Q: The target is ribosome-binding factor A from Bacteroidota: MSETIVQKKLAKLVQQELSNLISVEHAYTPGALLTIHLVRVTADLSLAKVYITVLPDGKLEAAVQALNDNAWAVRYSLAQRIRNKVRKIPELRFYADDSFIEADRINQLIDGLDIPPPSPEDDDADPV

The starting design is an antibody Fv: VH: QVQLQESGPGLVKPSQTLSLTCTVSGGSISSRDYDWSWIRQPPGKGLEWIGVINYFEMTLYSPSLKSRVSISWDTSKNQFSLKLSSVTPADTAVYYCARLTDDDYPLFIDYWGQGTMVTVSS VL: QSALTQPPSVSGTPGQSVTISCAGANNDPGWANYVSWYQQLPGTAPKLMIYKVSTRPSGIPDRFSGSKSGNTASLTISGLQAEDEADYYCASYKPRIKSVFGTGTKLTVL

A model of the two together, with the target as the first chain:
């Protein structure tokens, strides 16, 4: 399915603001330089799929896992940055860039089906 | 001028649910500019953050309390609430509600409630 | 690390200066850039004294100042007065860590 103008605008906003957010927050990806390659937003605007690369490449899978384990907290930080530009904040799901082609193929099939967004994750890293 | 006031029972028995309400006056809790938080302080000890709620009803909780805590709000009453389940005497503390502000992060607390003492005892 | 590290107590005499330190983790360089400081007088709620390291809210005397050096933030109270006797907390709110309070410092005015 082709993306609507609203989907493209939200995807661009999410990509810009997450890139800024993650570049100043090294706690999600210690020892790795993260780049957001692409953001795809579902038609109902409820989910943003975020495709990343990291350097060094050997840390990619760990970075994806860490971001998904902290997705709820990352989403909260995103909300802070875009609160005046959107009606609702999409859920976030992070993917390795090398899985992009497979995820895109599956998403085109899934857009004909109603697949639930990922659940919020536990916050497991914040000391008191 | 914004004011925050905690209310709820001062005595709760072990294993019960602690339930507190923060009433906000002089401003609306339904604002994209502010987040709303609960903090506690056991007697003679330091401040411990519990959790926060924002305009979109998103919540973040302290990892040590996450399995037992929920924060909600009621915009029609200009209130937000804390529930902490399965309490023990270790949950005895002064409980504060607070407003978080800033146009960037990290946020900071600009207004605190006066605090309410909650004792967990048989 | 579960909390920002502060000395448990500091003391001074009226008119002198005292400094309270707040240390965070070495591998999180953004930690110290956005430290806030709260004063808690006995039996009262905390009060915001400093935010964003060194900014004073309206109504806070300029004898309260904040700074940072490397991974350590500091609150300095010059011209110490008897009413400054209180507990002092640093805090840093980060999206992954939420709000993290320091361990607290009891300031005694001798």

How does it sit on the target?

A: All structures and binding outcomes here come from a prediction model, not from measurement. Numbering is sequential along each chain, and antibody residues are marked heavy or light.

Heavy D35, V52, N54, M58 and L60 surround target Y76 on a helix. Heavy R32 and F56 hold the following target loop, around R83. Heavy Y105, heavy L107 and the light chain's CDR-L3 loop extend the interface.

Q: What happens with heavy D to L at position 35 and Y to G at position 105?

A: Heavy D35 hydrogen-bonds to target Y76, and heavy Y105 rests against target L21 and E25. Predicted binding is sharply reduced, and no reliable pose emerges. Losing a polar partner and a large ring together probably costs too much.

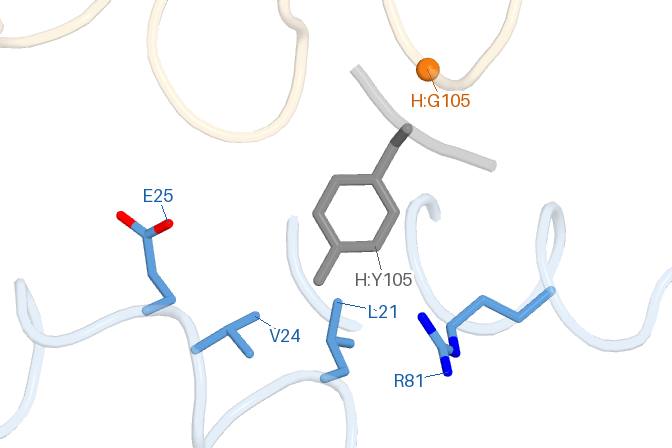
Heavy Y to G at position 105, old side chain in gray and new in orange, with target L21, V24, E25 and R81 in blue. These views use one predicted model apiece and draw its polar contacts as dashes; the text follows the consensus of the predictions, so the two can differ.

Q: And heavy V to L at position 52 with T to S at position 59?

A: In CDR-H2, heavy V52 touches target Y76, and heavy T59 makes a backbone hydrogen bond to target W72. The calculation disfavors this design. Both contacts persist, but heavy M58 loses target A79, perhaps because the longer leucine nudges the loop.

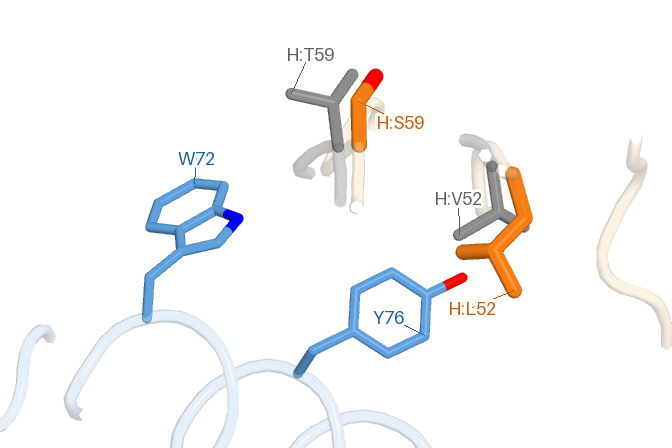
Heavy V to L at position 52 and T to S at position 59, with target W72 and Y76.

Q: What about heavy R to M at position 32 and F to W at position 56?

A: Heavy R32 hydrogen-bonds to the target backbone at R83 and V86, while heavy F56 lies against target R83, K88 and I89. The pair is strongly disfavored by the calculation, and its placement is uncertain. Methionine cannot replace arginine's side-chain hydrogen bonds, and tryptophan may be too bulky.

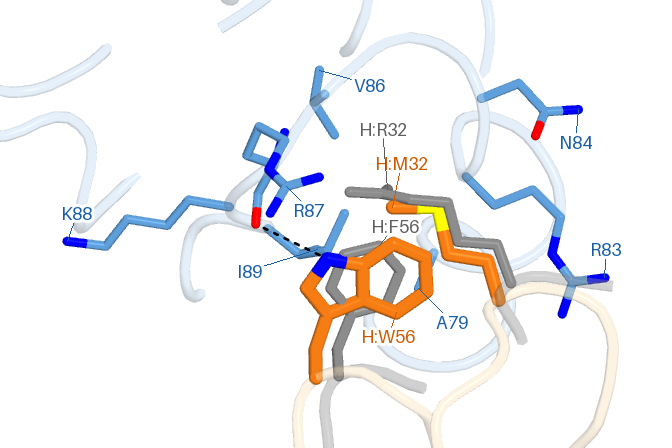
Heavy R to M at position 32 and F to W at position 56, with target R83, V86, K88 and I89.

Q: How about heavy L to H at position 60 and L to Y at position 107?

A: Heavy L60 contacts target A73 and Y76, and heavy L107 meets target Q80. Predicted binding falls steeply, leaving no dependable structure. Either new polar group might be costly to bury.

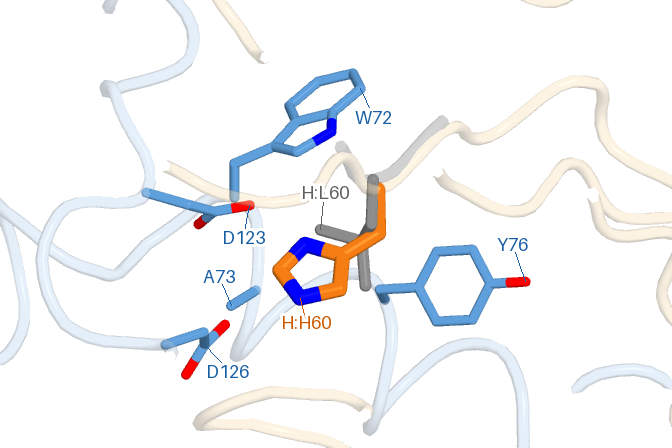
Heavy L to H at position 60, laid onto the earlier pose, with target W72, A73 and Y76.

Q: What of heavy D to G at position 33, F to M at position 56 and Y to F at position 105?

A: Heavy D33 grazes target R83 and N84, heavy F56 leans on the same loop, and heavy Y105 touches target L21 and E25. Predicted binding is greatly reduced. With no trustworthy pose, added flexibility, a lost ring and a missing hydroxyl all remain possible causes.

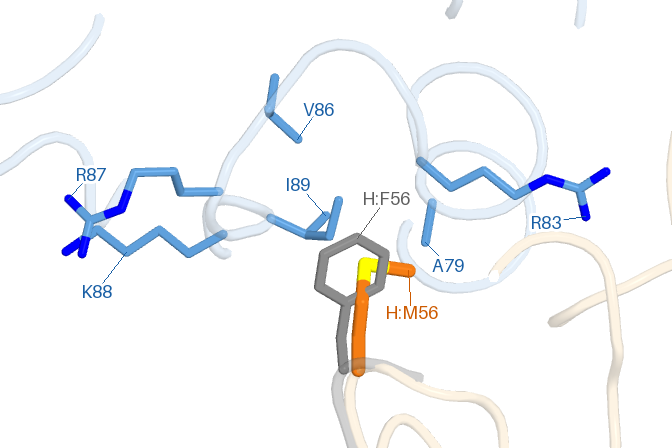
Heavy F to M at position 56, laid onto the earlier pose, with target R83, K88 and I89.

Q: Suppose heavy F to M at position 56 comes with I to R at position 53?

A: Heavy F56 sits against the target's R83 loop, whereas heavy I53 only brushes target Y76. The calculation strongly disfavors this design and cannot place it reliably. The flat ring may be needed, or arginine may disturb CDR-H2.

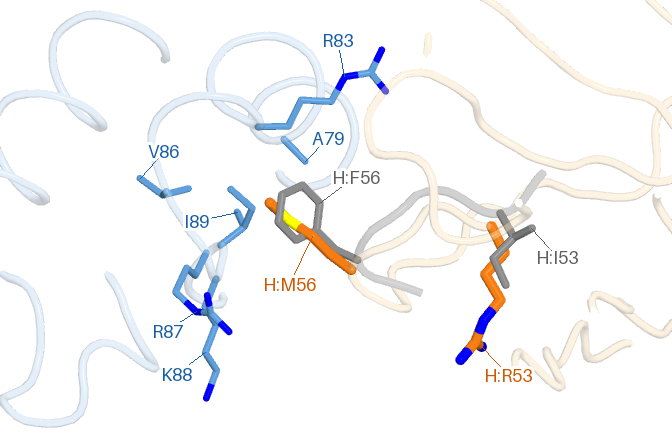
Heavy F to M at position 56 and I to R at position 53, with target R83, K88 and I89.

Q: What about heavy L to F at position 107 with light R to P at position 96?

A: Heavy L107 touches target Q80. Light R96 hydrogen-bonds to the backbone of target A27 and also contacts Y28 and N70. Predicted binding is improved, and this design replaces the start as the baseline. Heavy F107 reaches target R83 as well as Q80, while light P96 settles against target A73. The broader ring or a stiffer CDR-L3 could be responsible.

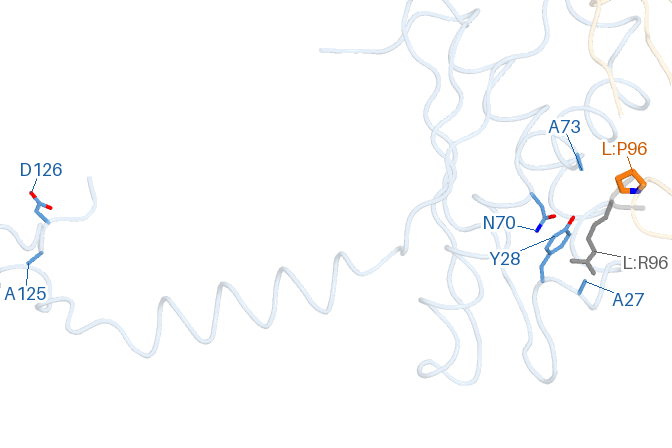
Light R to P at position 96, with target A27, Y28, N70 and A73.

Q: And heavy M to Q at position 58 with light P to I at position 29?

A: Heavy M58 nestles among target W72, R75, Y76, A79 and I89, and light P29 skims target H26. Predicted binding drops far below the baseline, without a credible pose. A polar amide probably suits that largely nonpolar patch poorly, though the light mutation may contribute.

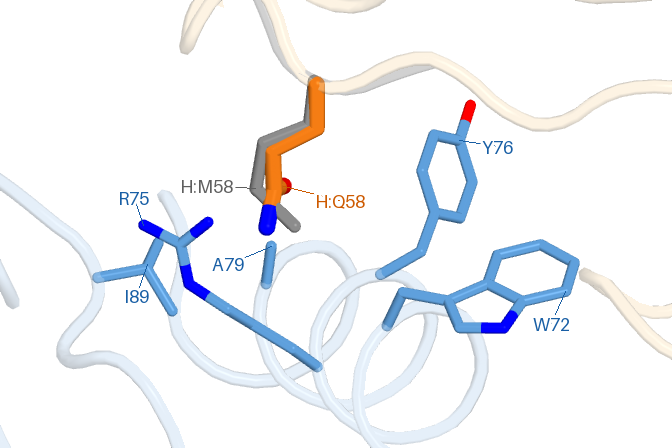
Heavy M to Q at position 58, with target W72, R75, Y76, A79 and I89.

Q: What comes of heavy R to Y at position 32 and D to V at position 33, plus light P to V at position 96?

A: Heavy R32 bonds to the target backbone at R83 and V86, heavy D33 lightly touches target R83 and N84, and light P96 meets target A73. The calculation disfavors this by a wide margin. Heavy Y32 keeps a backbone bond to target R83 and lies against R83 and N84, but arginine's side-chain bonds vanish, plausibly contributing to the loss. Both valines make only glancing contact.

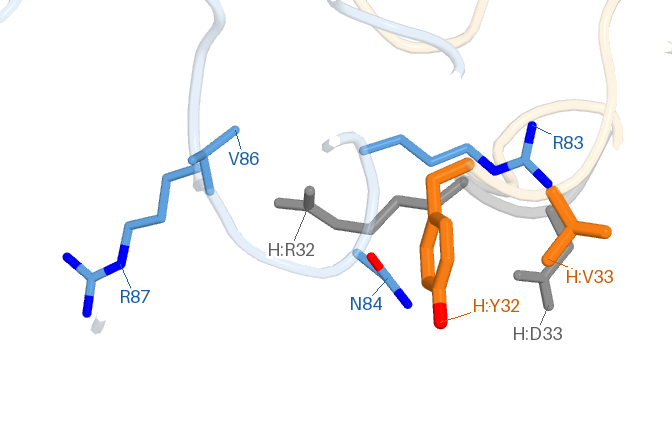
Heavy R to Y at position 32 and D to V at position 33, with target R83, N84 and V86.

Q: How about heavy R to G at position 32 and I to Q at position 53?

A: Heavy R32 holds the target loop's backbone, and heavy I53 hardly reaches target Y76. Predicted binding is much reduced, with the arrangement unresolved. Every replacement of heavy R32 so far accompanies a large loss, suggesting its hydrogen bonds matter, though none is tested alone.

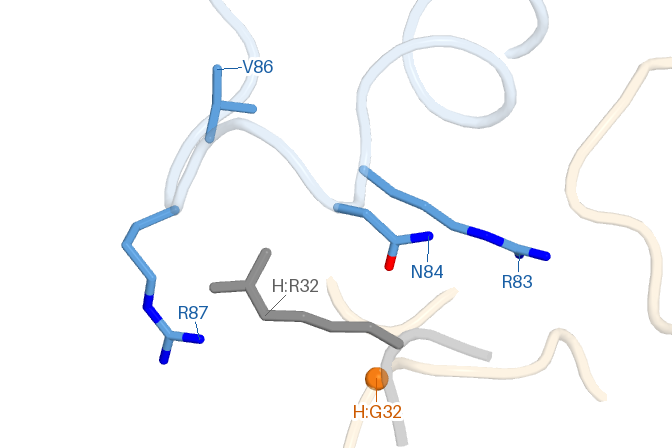
Heavy R to G at position 32, with target R83, N84, V86 and R87.

Q: What about light P to V at position 29 and I to P at position 97?

A: Light P29 grazes target H26, and light I97 has no consistent target contact. The design is favored by the calculation and becomes the baseline. Light V29 makes no lasting contact, but light P97 rests on target Y76 and S77. Consecutive prolines may shape CDR-L3 to fit the helix, although either mutation could help.

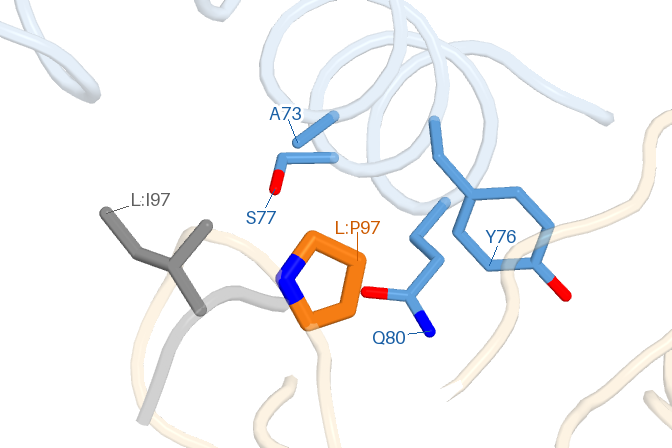
Light I to P at position 97, the old binder laid onto the new pose, with target Y76 and S77.

Q: And light K to N at position 94 with S to L at position 99?

A: Light K94 brushes target E25, while light S99 has no regular target partner. Predicted binding is reduced, so the baseline stands. Neither new residue engages the target steadily. Light P97 gains target A73, but heavy D35 loses a hydrogen bond to target Q80, which may reflect an unhelpful shift.

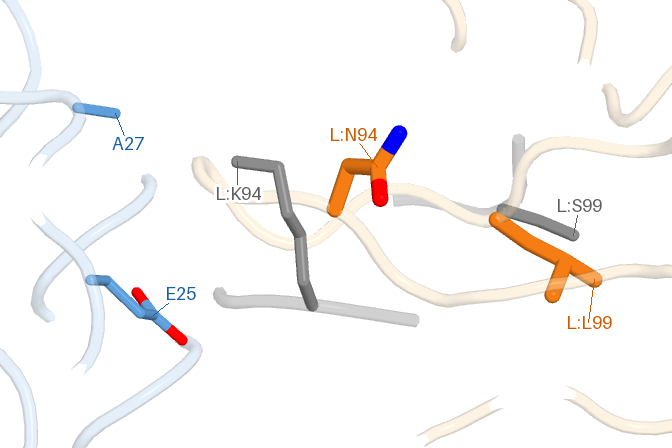
Light K to N at position 94 and S to L at position 99, with target E25 and A27.

Q: What of heavy V to L at position 52 and M to W at position 58?

A: Both original residues touch target Y76, and heavy M58 also fills the patch between target W72 and I89. This design is heavily disfavored by the calculation, and no convincing pose appears. Two larger side chains probably crowd the helix.

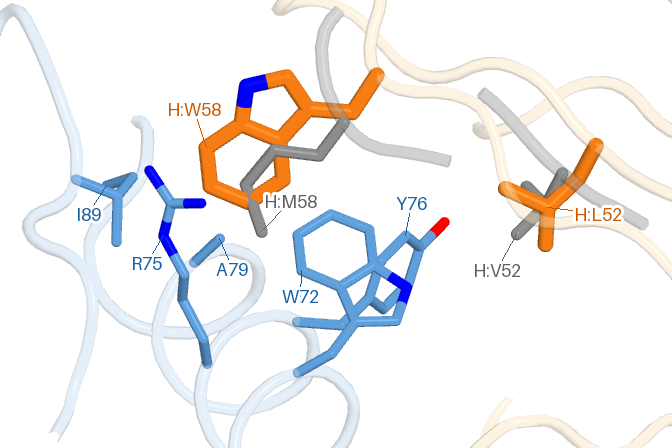
Heavy V to L at position 52 and M to W at position 58, with target W72, Y76 and I89.

Q: What about light K to N at position 94, K to L at position 98 and S to L at position 99?

A: Light K94 skims target E25, and the other two lack stable target contacts. Predicted binding is improved, and all three join the baseline. None of the new residues holds the target, yet heavy R32 now lies against target R83, and heavy D33 gains a salt bridge to target R83 and a hydrogen bond to N84. Since the other two mutations are disfavored without it, light L98 makes the difference in this setting. Its effect is presumably indirect; the contacts do not explain how.

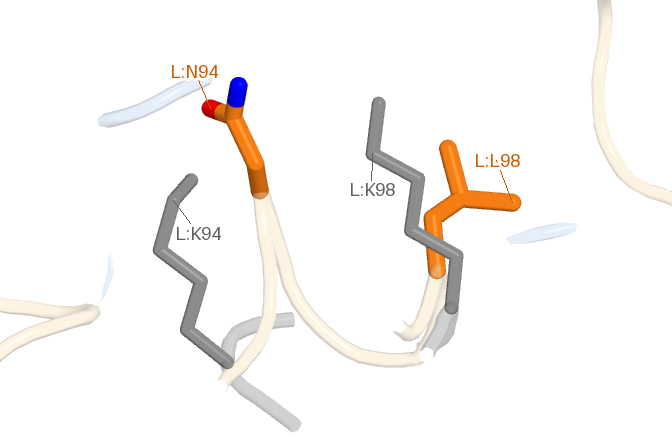
Light K to N at position 94 and K to L at position 98, the old binder laid onto the new pose, with no target residue near enough to draw.

Q: Which design is best overall?

A: The baseline just reached: VH: QVQLQESGPGLVKPSQTLSLTCTVSGGSISSRDYDWSWIRQPPGKGLEWIGVINYFEMTLYSPSLKSRVSISWDTSKNQFSLKLSSVTPADTAVYYCARLTDDDYPFFIDYWGQGTMVTVSS VL: QSALTQPPSVSGTPGQSVTISCAGANNDVGWANYVSWYQQLPGTAPKLMIYKVSTRPSGIPDRFSGSKSGNTASLTISGLQAEDEADYYCASYNPPPLLVFGTGTKLTVL

It carries heavy F107 and light V29, N94, P96, P97, L98 and L99. Its predicted binding is greatly improved over the start, and its interface is modelled with confidence.

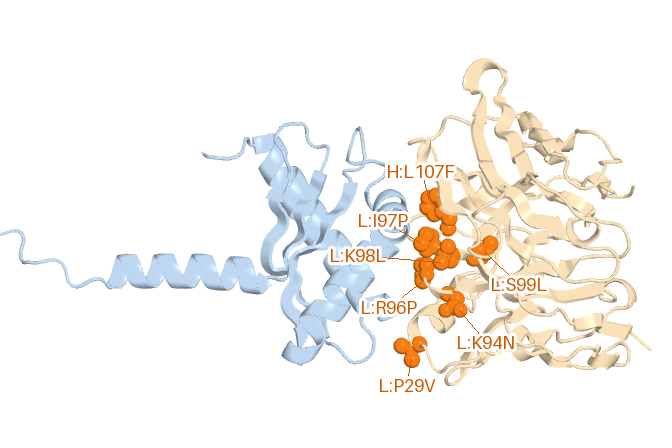
The whole final complex, target in pale blue and binder in pale orange, with side chains that differ from the start as orange spheres.

Q: What does this target want from a binder?

A: Around target Y76, the predictions favor a hydrogen-bonding aspartate at heavy 35, compact valine at heavy 52, flexible nonpolar methionine at heavy 58 and leucine at heavy 60. At the target's R83 loop, they favor arginine at heavy 32 to bond with the backbone, an acid at heavy 33, and phenyl rings at heavy 56 and 107. Heavy Y105 adds both packing and hydrogen bonds, the latter to target E25 and S77. In CDR-L3, they favor prolines at light 96 and 97, with leucine at light 98.

They disfavor designs that remove heavy R32, F56 or Y105, enlarge heavy 52 or 58, or put polar side chains at heavy 53, 58 or 60. Because the mutations come in groups, these preferences for individual positions remain inferences.